Designing an antibody Fv against RNA polymerase subunit epsilon

The target is DNA-directed RNA polymerase subunit epsilon from Aerococcaceae: MIFKVFYQETTNEAPRREYTKTMYVEANAVSEVREYLSETTPYMIEHITEISGDFLEYEKENNPDFEVVKP

The starting Fv, numbered sequentially along each chain, is: VH: EVQLVESGGGLVQPGGSLRLSCAASGYTFASKTFNWVRQAPGKGLEWVGDIFSPLGITNYNQNFKDRFTISRDKSKNTAYLQMNSLRAEDTAVYYCARRQRLGDRVYGLAYWGQGTLVTVSS VL: DIQMTQSPSSLSASVGDRVTITCRASESIPPAWQRFLNWFQQKPGKAPKLLIYSASTLQSGVPSRFSGSGSGTDFTLTISSLQPEDFATYYCHQRNRYSQAFGQGTKVEIK

The predicted pose of the binder on its target:
Amino acid sequence: MIFKVFYQETTNEAPRREYTKTMYVEANAVSEVREYLSETTPYMIEHITEISGDFLEYEKENNPDFEVVKP
Amino acid sequence: EVQLVESGGGLVQPGGSLRLSCAASGYTFASKTFNWVRQAPGKGLEWVGDIFSPLGITNYNQNFKDRFTISRDKSKNTAYLQMNSLRAEDTAVYYCARRQRLGDRVYGLAYWGQGTLVTVSS
Amino acid sequence: DIQMTQSPSSLSASVGDRVTITCRASESIPPAWQRFLNWFQQKPGKAPKLLIYSASTLQSGVPSRFSGSGSGTDFTLTISSLQPEDFATYYCHQRNRYSQAFGQGTKVEIK
């Protein structure tokens, strides 16, 4: 399954400028994606949603930076 | 309280191959990411790569990615380092290391094995 | 790939001296990523031992004479009063999104 992750880069010391970034991870569950990012990044995760079918194809066609983190 | 044990080191000829293992015995206070770090005799520490075991997602030091492959077996709580086309400069002690978990986050590389020696004789 | 440049490569000091080791990153480290800035001590024939994580946080069981500081590109390990057991090599370490790097190491010799 492919998950779209909405996240922010955070700082320890000052309010960060508000903007959301996205990335894509292949995994079997939302919990696996959350664990992966908690272990490898300092990101603050806003939302994770599975994308498939027509929504996945839309992302591939309309996001020039589309790249999936895979095993 | 042993957490990480490397094995599979030994003497190998140039051009040969060797697979190292890192077996973890689990406390919930350790990251599920395995790190491979090597140290040539009289030299500094060099990060080789890592693997996030649950998903098998890897990252490599660019110097090694053509010859070295990191994998794992989740059921054995074990990571592997497959080394191919070995050269004399690959002679080193190979360590396995994992980050400490504090709450929901991981931090420093607190857990290290004793290392396994690989000798590539030219 | 991120690179870490450590200085000096070696030093010799007396018991009781203040020792400072500097590590410079090849790119500025954003504040959130400084959580992954580590300092290690390594004695001959032994695995590295974590001293400092998150740039300035002392690892449990490490003597308070060790401290870390810095931000951006420049990070410092300080030993406030060098002890005989501090003879070792010291390494900094950092990661970014996809790579990790150690500094070249600093060998501390005690006179």
């Amino acid at each position: 399954m492919i998950f779209k992750v909405f996240y922010q880069e955070t700082t320890n010391e000052a309010p960060r400028r508000e903007y959301t970034k996205t990335m894509y991870v292949e995994a079997n569950a939302v919990s696996e994606v959350r664990e992966y990012l908690s272990e490898t990044t300092p990101y603050m995760i806003e939302h994770i949603t599975e994308i498939s079918g027509d929504f996945l194809e839309y992302e591939k066609e309309n996001n020039p930076d589309f790249e999936v983190v895979k095993p | 309280e042993v957490q990480l044990v490397e094995s599979g080191g030994g003497l190998v000829q140039p051009g040969g191959s060797l697979r190292l293992s890192c077996a973890a015995s689990g406390y919930t206070f350790a990251s599920k990411t395995f790190n491979w770090v090597r140290q040539a005799p009289g030299k500094g520490l060099e990060w080789v790569g890592d693997i996030f075991s649950p998903l098998g997602i890897t990252n490599y030091n660019q110097n090694f990615k053509d010859r070295f492959t990191i994998s794992r077996d989740k059921s054995k709580n074990t990571a592997y380092l497959q080394m191919n086309s070995l050269r004399a400069e690959d002679t080193a002690v190979y360590y396995c290391a994992r980050r400490q978990r504090l709450g929901d986050r991981v931090y420093g590389l607190a857990y290290w094995g004793q290392g396994t020696l690989v000798t590539v004789s030219s | 790939d991120i690179q870490m440049t450590q200085s000096p490569s070696s030093l010799s000091a007396s018991v009781g001296d203040r020792v400072t080791i500097t590590c410079r990153a090849s790119e500025s480290i954003p504040p959130a990523w400084q959580r992954f800035l580590n300092w290690f001590q390594q004695k001959p024939g032994k695995a590295p031992k974590l001293l400092i994580y998150s740039a300035s946080t002392l690892q449990s069981g490490v003597p308070s004479r060790f401290s870390g500081s810095g931000s951006g590109t420049d990070f410092t390990l300080t030993i406030s009063s060098l002890q005989p057991e501090d003879f070792a090599t010291y390494y900094c370490h950092q990661r970014n999104r996809y790579s990790q790097a150690f500094g070249q190491g600093t060998k501390v010799e005690i006179k």

All structures here are predicted, and every verdict on binding is computed from them rather than measured.

Step 1. The replacement VL R95L, in CDR-L3, is predicted to render the binder less potent at binding the target. It trades a charged hydrogen-bond donor for a shorter, nonpolar side chain. Neither the starting design nor the variant can be placed reliably on the target, so no particular contact can be blamed. The starting sequence remains the working design.

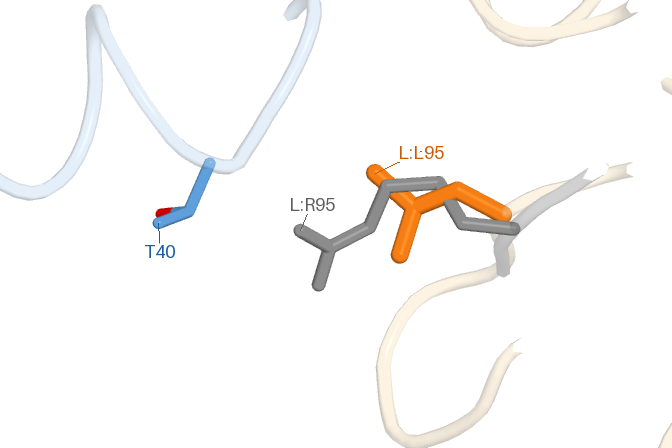
VL R95L near target Thr40, with the old side chain in gray, the new one in orange and target residues in blue. Dashes in these pictures mark polar contacts in a single prediction; a bond that most other predictions lack is treated as absent in the text.

Step 2. The predicted effect of VH I57V, in CDR-H2, is detrimental. Valine keeps the branched, hydrophobic character of isoleucine but is one carbon shorter. Reduced reach could matter, although the binding mode is too uncertain on both sides of the comparison to show it. VH Ile57 stays.

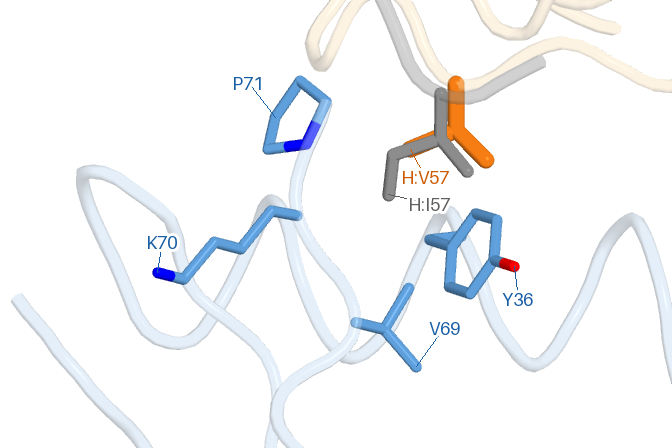
VH I57V with target Tyr36, Val69, Lys70 and Pro71.

Step 3. Think of VH R101D, in CDR-H3, as a predicted downgrade to binding. A long, positive side chain becomes a short, negative one. The target is rich in glutamate, so charge repulsion is a plausible cause, but neither model is dependable enough to identify a partner. VH Arg101 is retained.

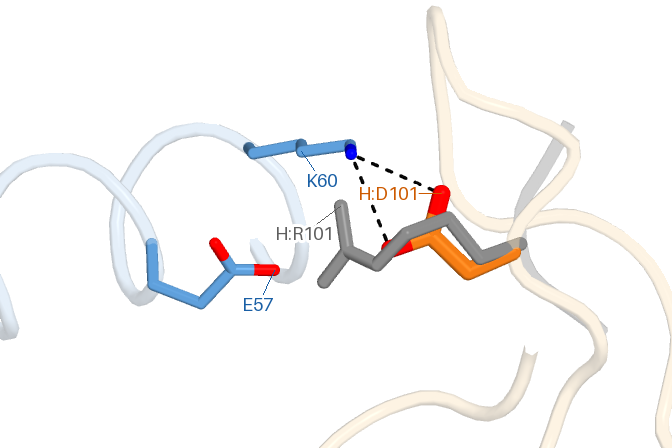
VH R101D with target Glu57 and Lys60, the old binder superimposed on the new pose.

Step 4. Set against the working design, the CDR-H2 variant VH G56R is predicted to bind less well. Glycine permits backbone angles that other residues adopt with difficulty, while arginine adds bulk and charge. The loop may need that freedom, though with the docking still unsettled this is only an inference. The replacement is dropped.

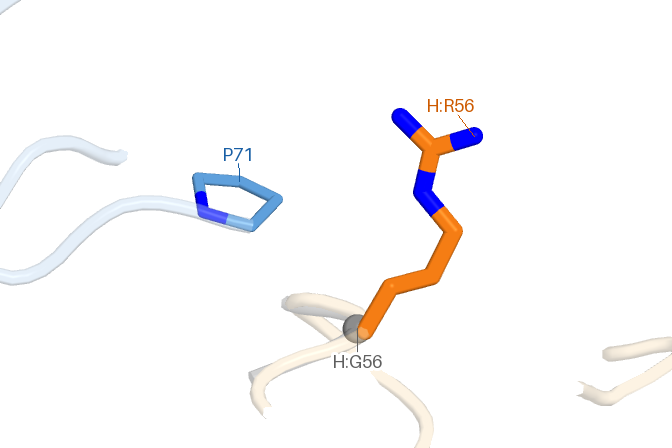
VH G56R beside target Pro71.

Step 5. VH L55Y, also in CDR-H2, is predicted to render the binder less potent. A branched aliphatic side chain gives way to a larger, flat ring with a polar hydroxyl. Neither version finds a convincing position on the target, which leaves the result without a structural explanation. VH Leu55 stays.

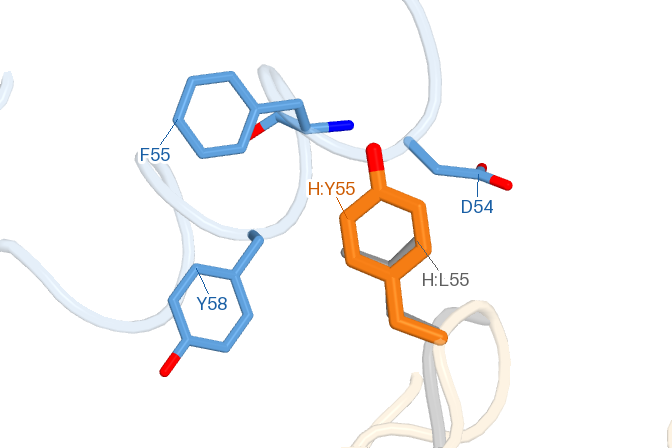
VH L55Y with target Asp54, Phe55 and Tyr58, the old binder superimposed on the new pose.

Step 6. The computed effect of VH L55F on binding is detrimental. Phenylalanine supplies the ring of step 5 without its hydroxyl, so polarity alone is unlikely to explain both results. This position may prefer the size or shape of leucine, although the pose is again uncertain. The working design is unchanged.

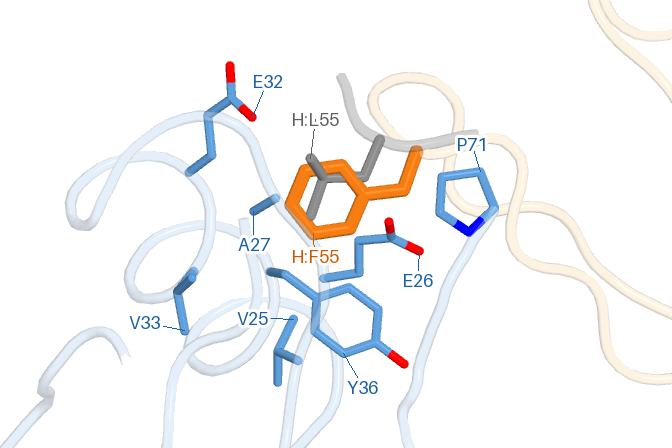
VH L55F with target Val25, Glu26, Ala27, Glu32, Val33, Tyr36 and Pro71.

Step 7. Think of VL R35P, in CDR-L1, as a roughly neutral replacement for predicted binding. Proline removes a charge and restricts the backbone. The arginine has no reliable placement to compare with, and the proline makes no consistent contact with the target. With no clear gain, VL Arg35 is kept.

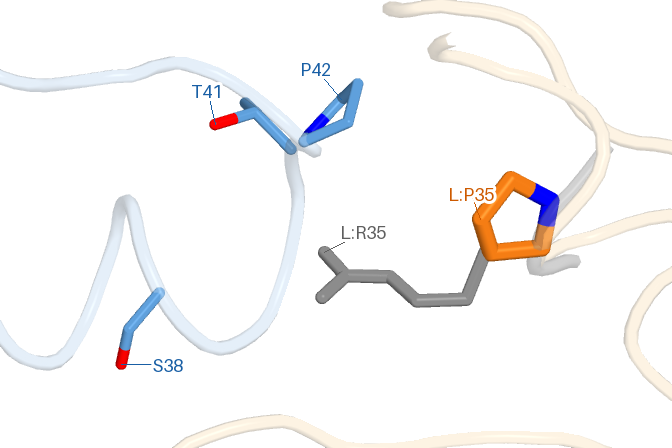
VL R35P with target Ser38, Thr41 and Pro42.

Step 8. The VH G56V variant is compared with the working design, and its predicted binding is inferior. There is again no trustworthy pose before or after. Two very different side chains, arginine and valine, have now fared worse than glycine, which suggests that this part of CDR-H2 needs flexibility or has little room. VH Gly56 stays.

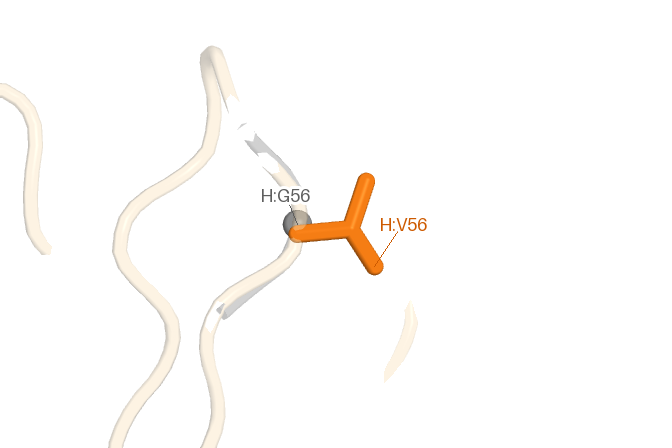
VH G56V, with the old binder superimposed on the new pose and no target residue close enough to draw.

Step 9. VL A32L, in CDR-L1, is predicted to render the binder less potent. Leucine offers more hydrophobic surface than alanine, but that helps only where there is space for it. Crowding is possible, though both models are too uncertain to confirm it. The starting sequence is still the working design.

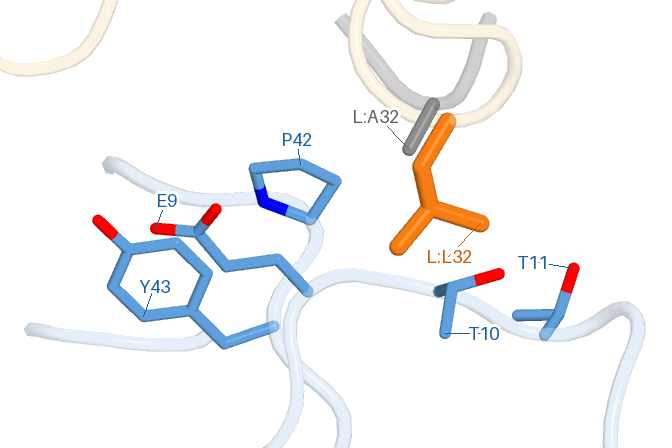
VL A32L with target Glu9, Thr10, Thr11, Pro42 and Tyr43.

Step 10. The predicted effect of VL R97M, in CDR-L3, is favorable. With arginine the binder has no settled pose; with methionine it has one, and VL Met97 rests against target Tyr36 and Thr40 in a helix and Thr41 in the following loop. Methionine is long and flexible like arginine but uncharged, so it can probably fit against the ring and the threonine methyl groups without the cost of burying a charge. This variant becomes the working design.

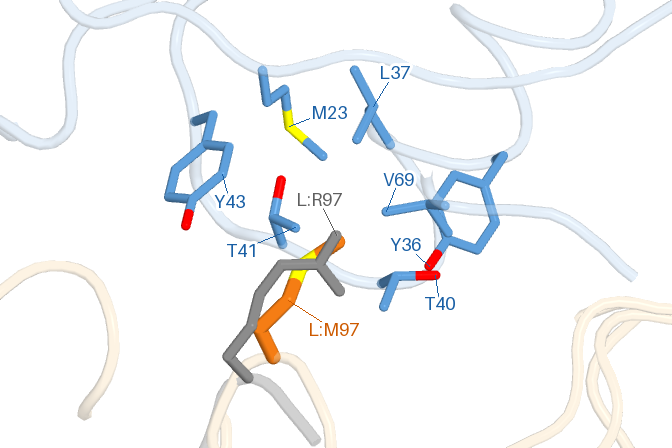
VL R97M with target Met23, Tyr36, Leu37, Thr40, Thr41, Tyr43 and Val69.

Step 11. Think of VH F52K, in CDR-H2, as a downgrade to modelled binding. The phenylalanine lies against Glu35, Tyr36 and Glu39 of the target helix, and with lysine the binder loses its defined pose. Two nearby glutamates might seem to invite a positive charge, but their side chains also contain nonpolar carbons. A broad ring appears to cover these and the tyrosine better than lysine can. VH Phe52 stays.

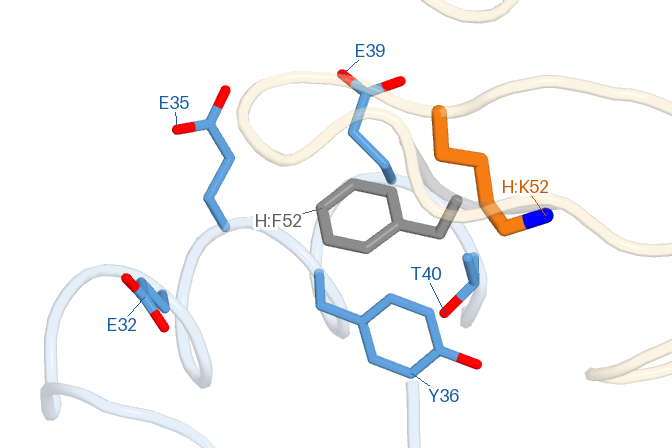
VH F52K with target Glu32, Glu35, Tyr36, Glu39 and Thr40.

Step 12. Set against the working design, the CDR-H3 variant VH R105M is about equal in predicted binding. The arginine only grazes target Ser38 and Pro42, and the methionine has no lasting contact. Elsewhere, VL Arg35 gives up packing against target Pro42 and gains a hydrogen bond to the backbone of target Ser38, while VL Phe36 and VL Arg95 come to rest on target Thr40. These shifts bring no net benefit, and VH Arg105, apparently peripheral, is kept.

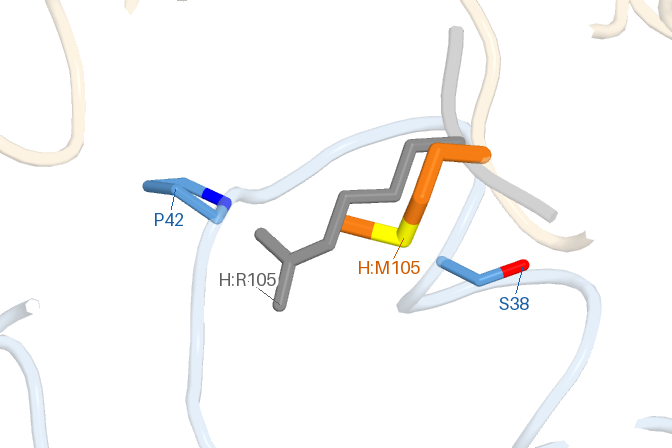
VH R105M with target Ser38 and Pro42.

Step 13. VL Y98F, in CDR-L3, is predicted to render the binder more potent. Tyrosine makes only glancing contact with target Val69, in the C-terminal loop, whereas phenylalanine packs against it. Neighboring VL Met97 also reaches Met23 on a target strand. Removing the hydroxyl probably lets the ring settle into this hydrophobic patch. The replacement joins VL R97M in the working design.

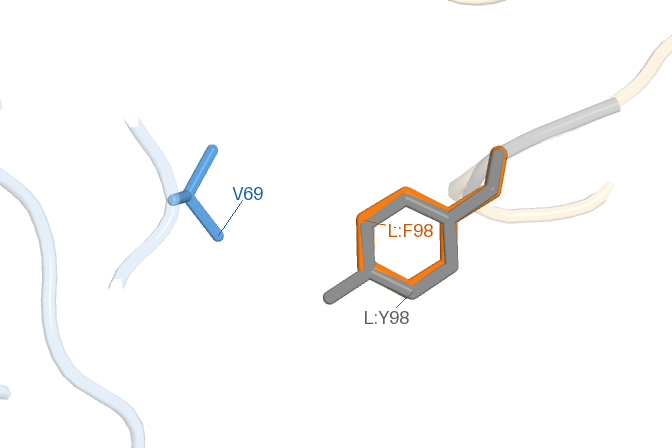
VL Y98F beside target Val69.

Step 14. The computed effect of VH F29S, in CDR-H1, is favorable. Neither the large aromatic residue nor the small polar one contacts the target consistently. The one new contact is on the other chain, between VL Arg95 and target Thr40, but it also appears in step 12 without an overall gain. An indirect change in loop shape is possible; the contacts do not explain the result. VH Ser29 is carried forward.

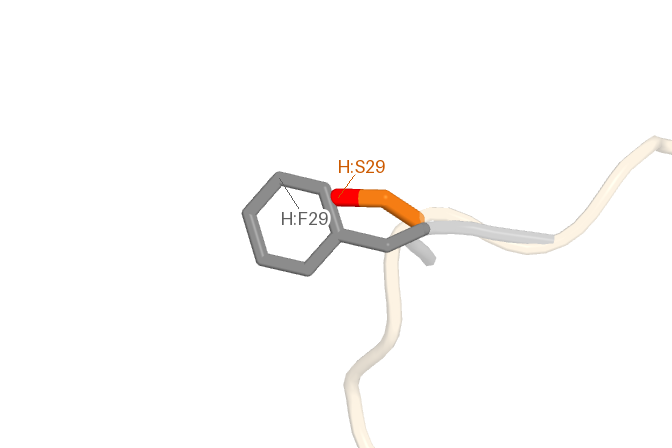
VH F29S, with no target residue close enough to draw.

Step 15. Think of VL F98Y, which restores the original tyrosine, as a large downgrade to predicted binding. Packing against target Val69 fades to a light touch. VH Ile57 loses target Pro71, VL Phe36 loses target Pro42, and VL Arg35 loses its hydrogen bond to the backbone of target Thr41. New hydrogen bonds from VH Arg105 to the backbone of target Thr41 and Tyr43 do not compensate. One hydroxyl seems enough to shift the fit across both chains, and VL Phe98 stays.

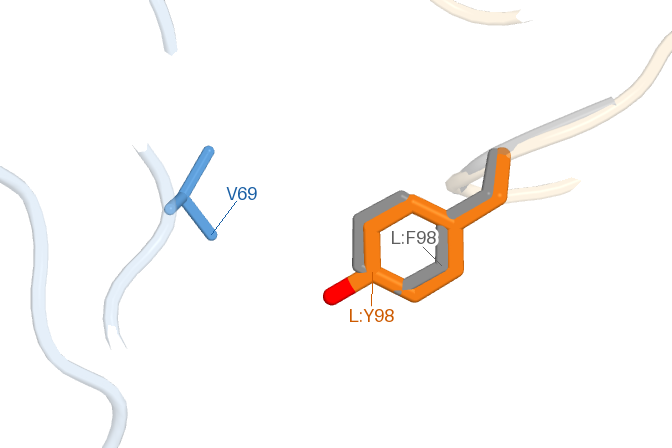
VL F98Y beside target Val69.

Step 16. The reversion VL M97R is set against the working design, and its predicted binding is far inferior. The methionine by now nestles among target Met23, Tyr36, Thr40, Thr41 and Tyr43. With arginine the pose becomes unreliable again, even with VL Phe98 and VH Ser29 present. As in step 10, the likely reason is that this largely nonpolar site accommodates a charge poorly. VL Met97 is retained.

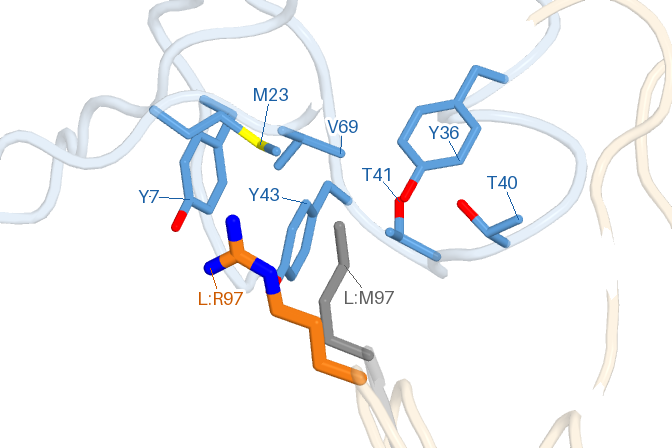
VL M97R with target Tyr7, Met23, Tyr36, Thr40, Thr41, Tyr43 and Val69.

Step 17. VH T33H, in CDR-H1, is predicted to render the binder less potent. Threonine hydrogen-bonds to target Glu39 through both backbone and side chain. Histidine preserves these bonds and adds one to target Thr40, but packing is lost between VH Phe52 and target Glu39, VH Ile57 and target Pro71, and VL Met97 and target Thr40. The larger ring probably nudges the surfaces apart, costing more than the new bond returns. VH Thr33 stays.

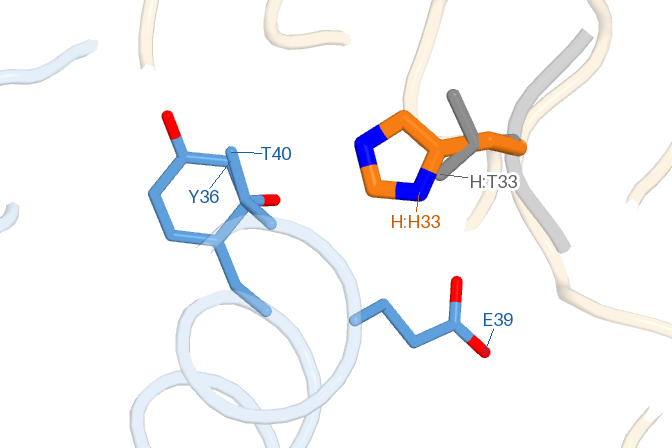
VH T33H with target Tyr36, Glu39 and Thr40.

The best design overall is the one from step 14, carrying VL R97M, VL Y98F and VH F29S. It has a confidently modelled interface and is predicted to bind far better than the start.

Its sequence is: VH: EVQLVESGGGLVQPGGSLRLSCAASGYTSASKTFNWVRQAPGKGLEWVGDIFSPLGITNYNQNFKDRFTISRDKSKNTAYLQMNSLRAEDTAVYYCARRQRLGDRVYGLAYWGQGTLVTVSS VL: DIQMTQSPSSLSASVGDRVTITCRASESIPPAWQRFLNWFQQKPGKAPKLLIYSASTLQSGVPSRFSGSGSGTDFTLTISSLQPEDFATYYCHQRNMFSQAFGQGTKVEIK

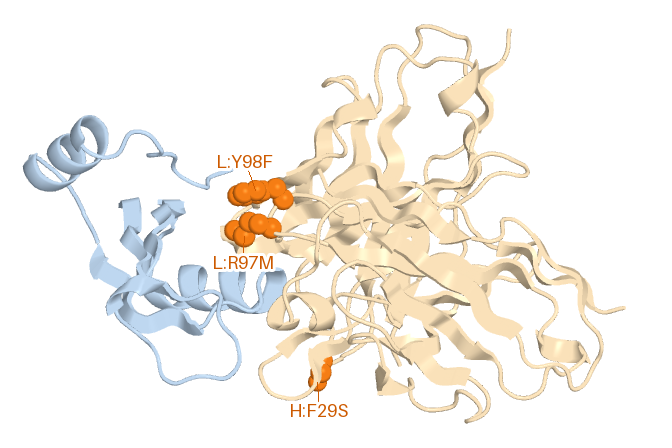
The final complex, with the target in pale blue, the binder in pale orange and side chains that differ from the start as orange spheres.

The predictions favor a binder that covers the target helix from Glu32 to Thr40, the loop after it and the C-terminal tail. The clearest preference is for nonpolar side chains in CDR-L3: a flexible methionine at VL 97 among target Met23, Tyr36, Thr40, Thr41 and Tyr43, and a ring without a hydroxyl at VL 98 against target Val69. CDR-H2 extends the packing, with VH Phe52 on the helix, VH Leu55 on target Ala27 and Glu32, and VH Ile57 on target Tyr36 and Val69 through Pro71.

The favored model meets the target's acidic residues with salt bridges, from VH Lys32 to Glu35 and from VH Arg101 to Glu39, and the compact VH Thr33 also hydrogen-bonds to Glu39. VL Ala32, Trp33 and Phe36 together cover the target's Thr41 to Tyr43 loop, VL Arg35 bonds to its backbone, and VL Arg95 rests on target Thr40. Serine is preferred to phenylalanine at VH 29, for reasons that remain unclear.

The predictions argue against a positive charge at VL 97 or VH 52, a hydroxyl on the ring at VL 98, and histidine's bulk at VH 33. More tentatively, because these replacements are compared without a reliable pose, they disfavor rings at VH 55, replacing VH Gly56, shortening VH Ile57, an acid at VH 101, and leucine at VL 32 or VL 95. On this target, extra hydrogen bonds are not expected to pay when they come at the expense of close packing.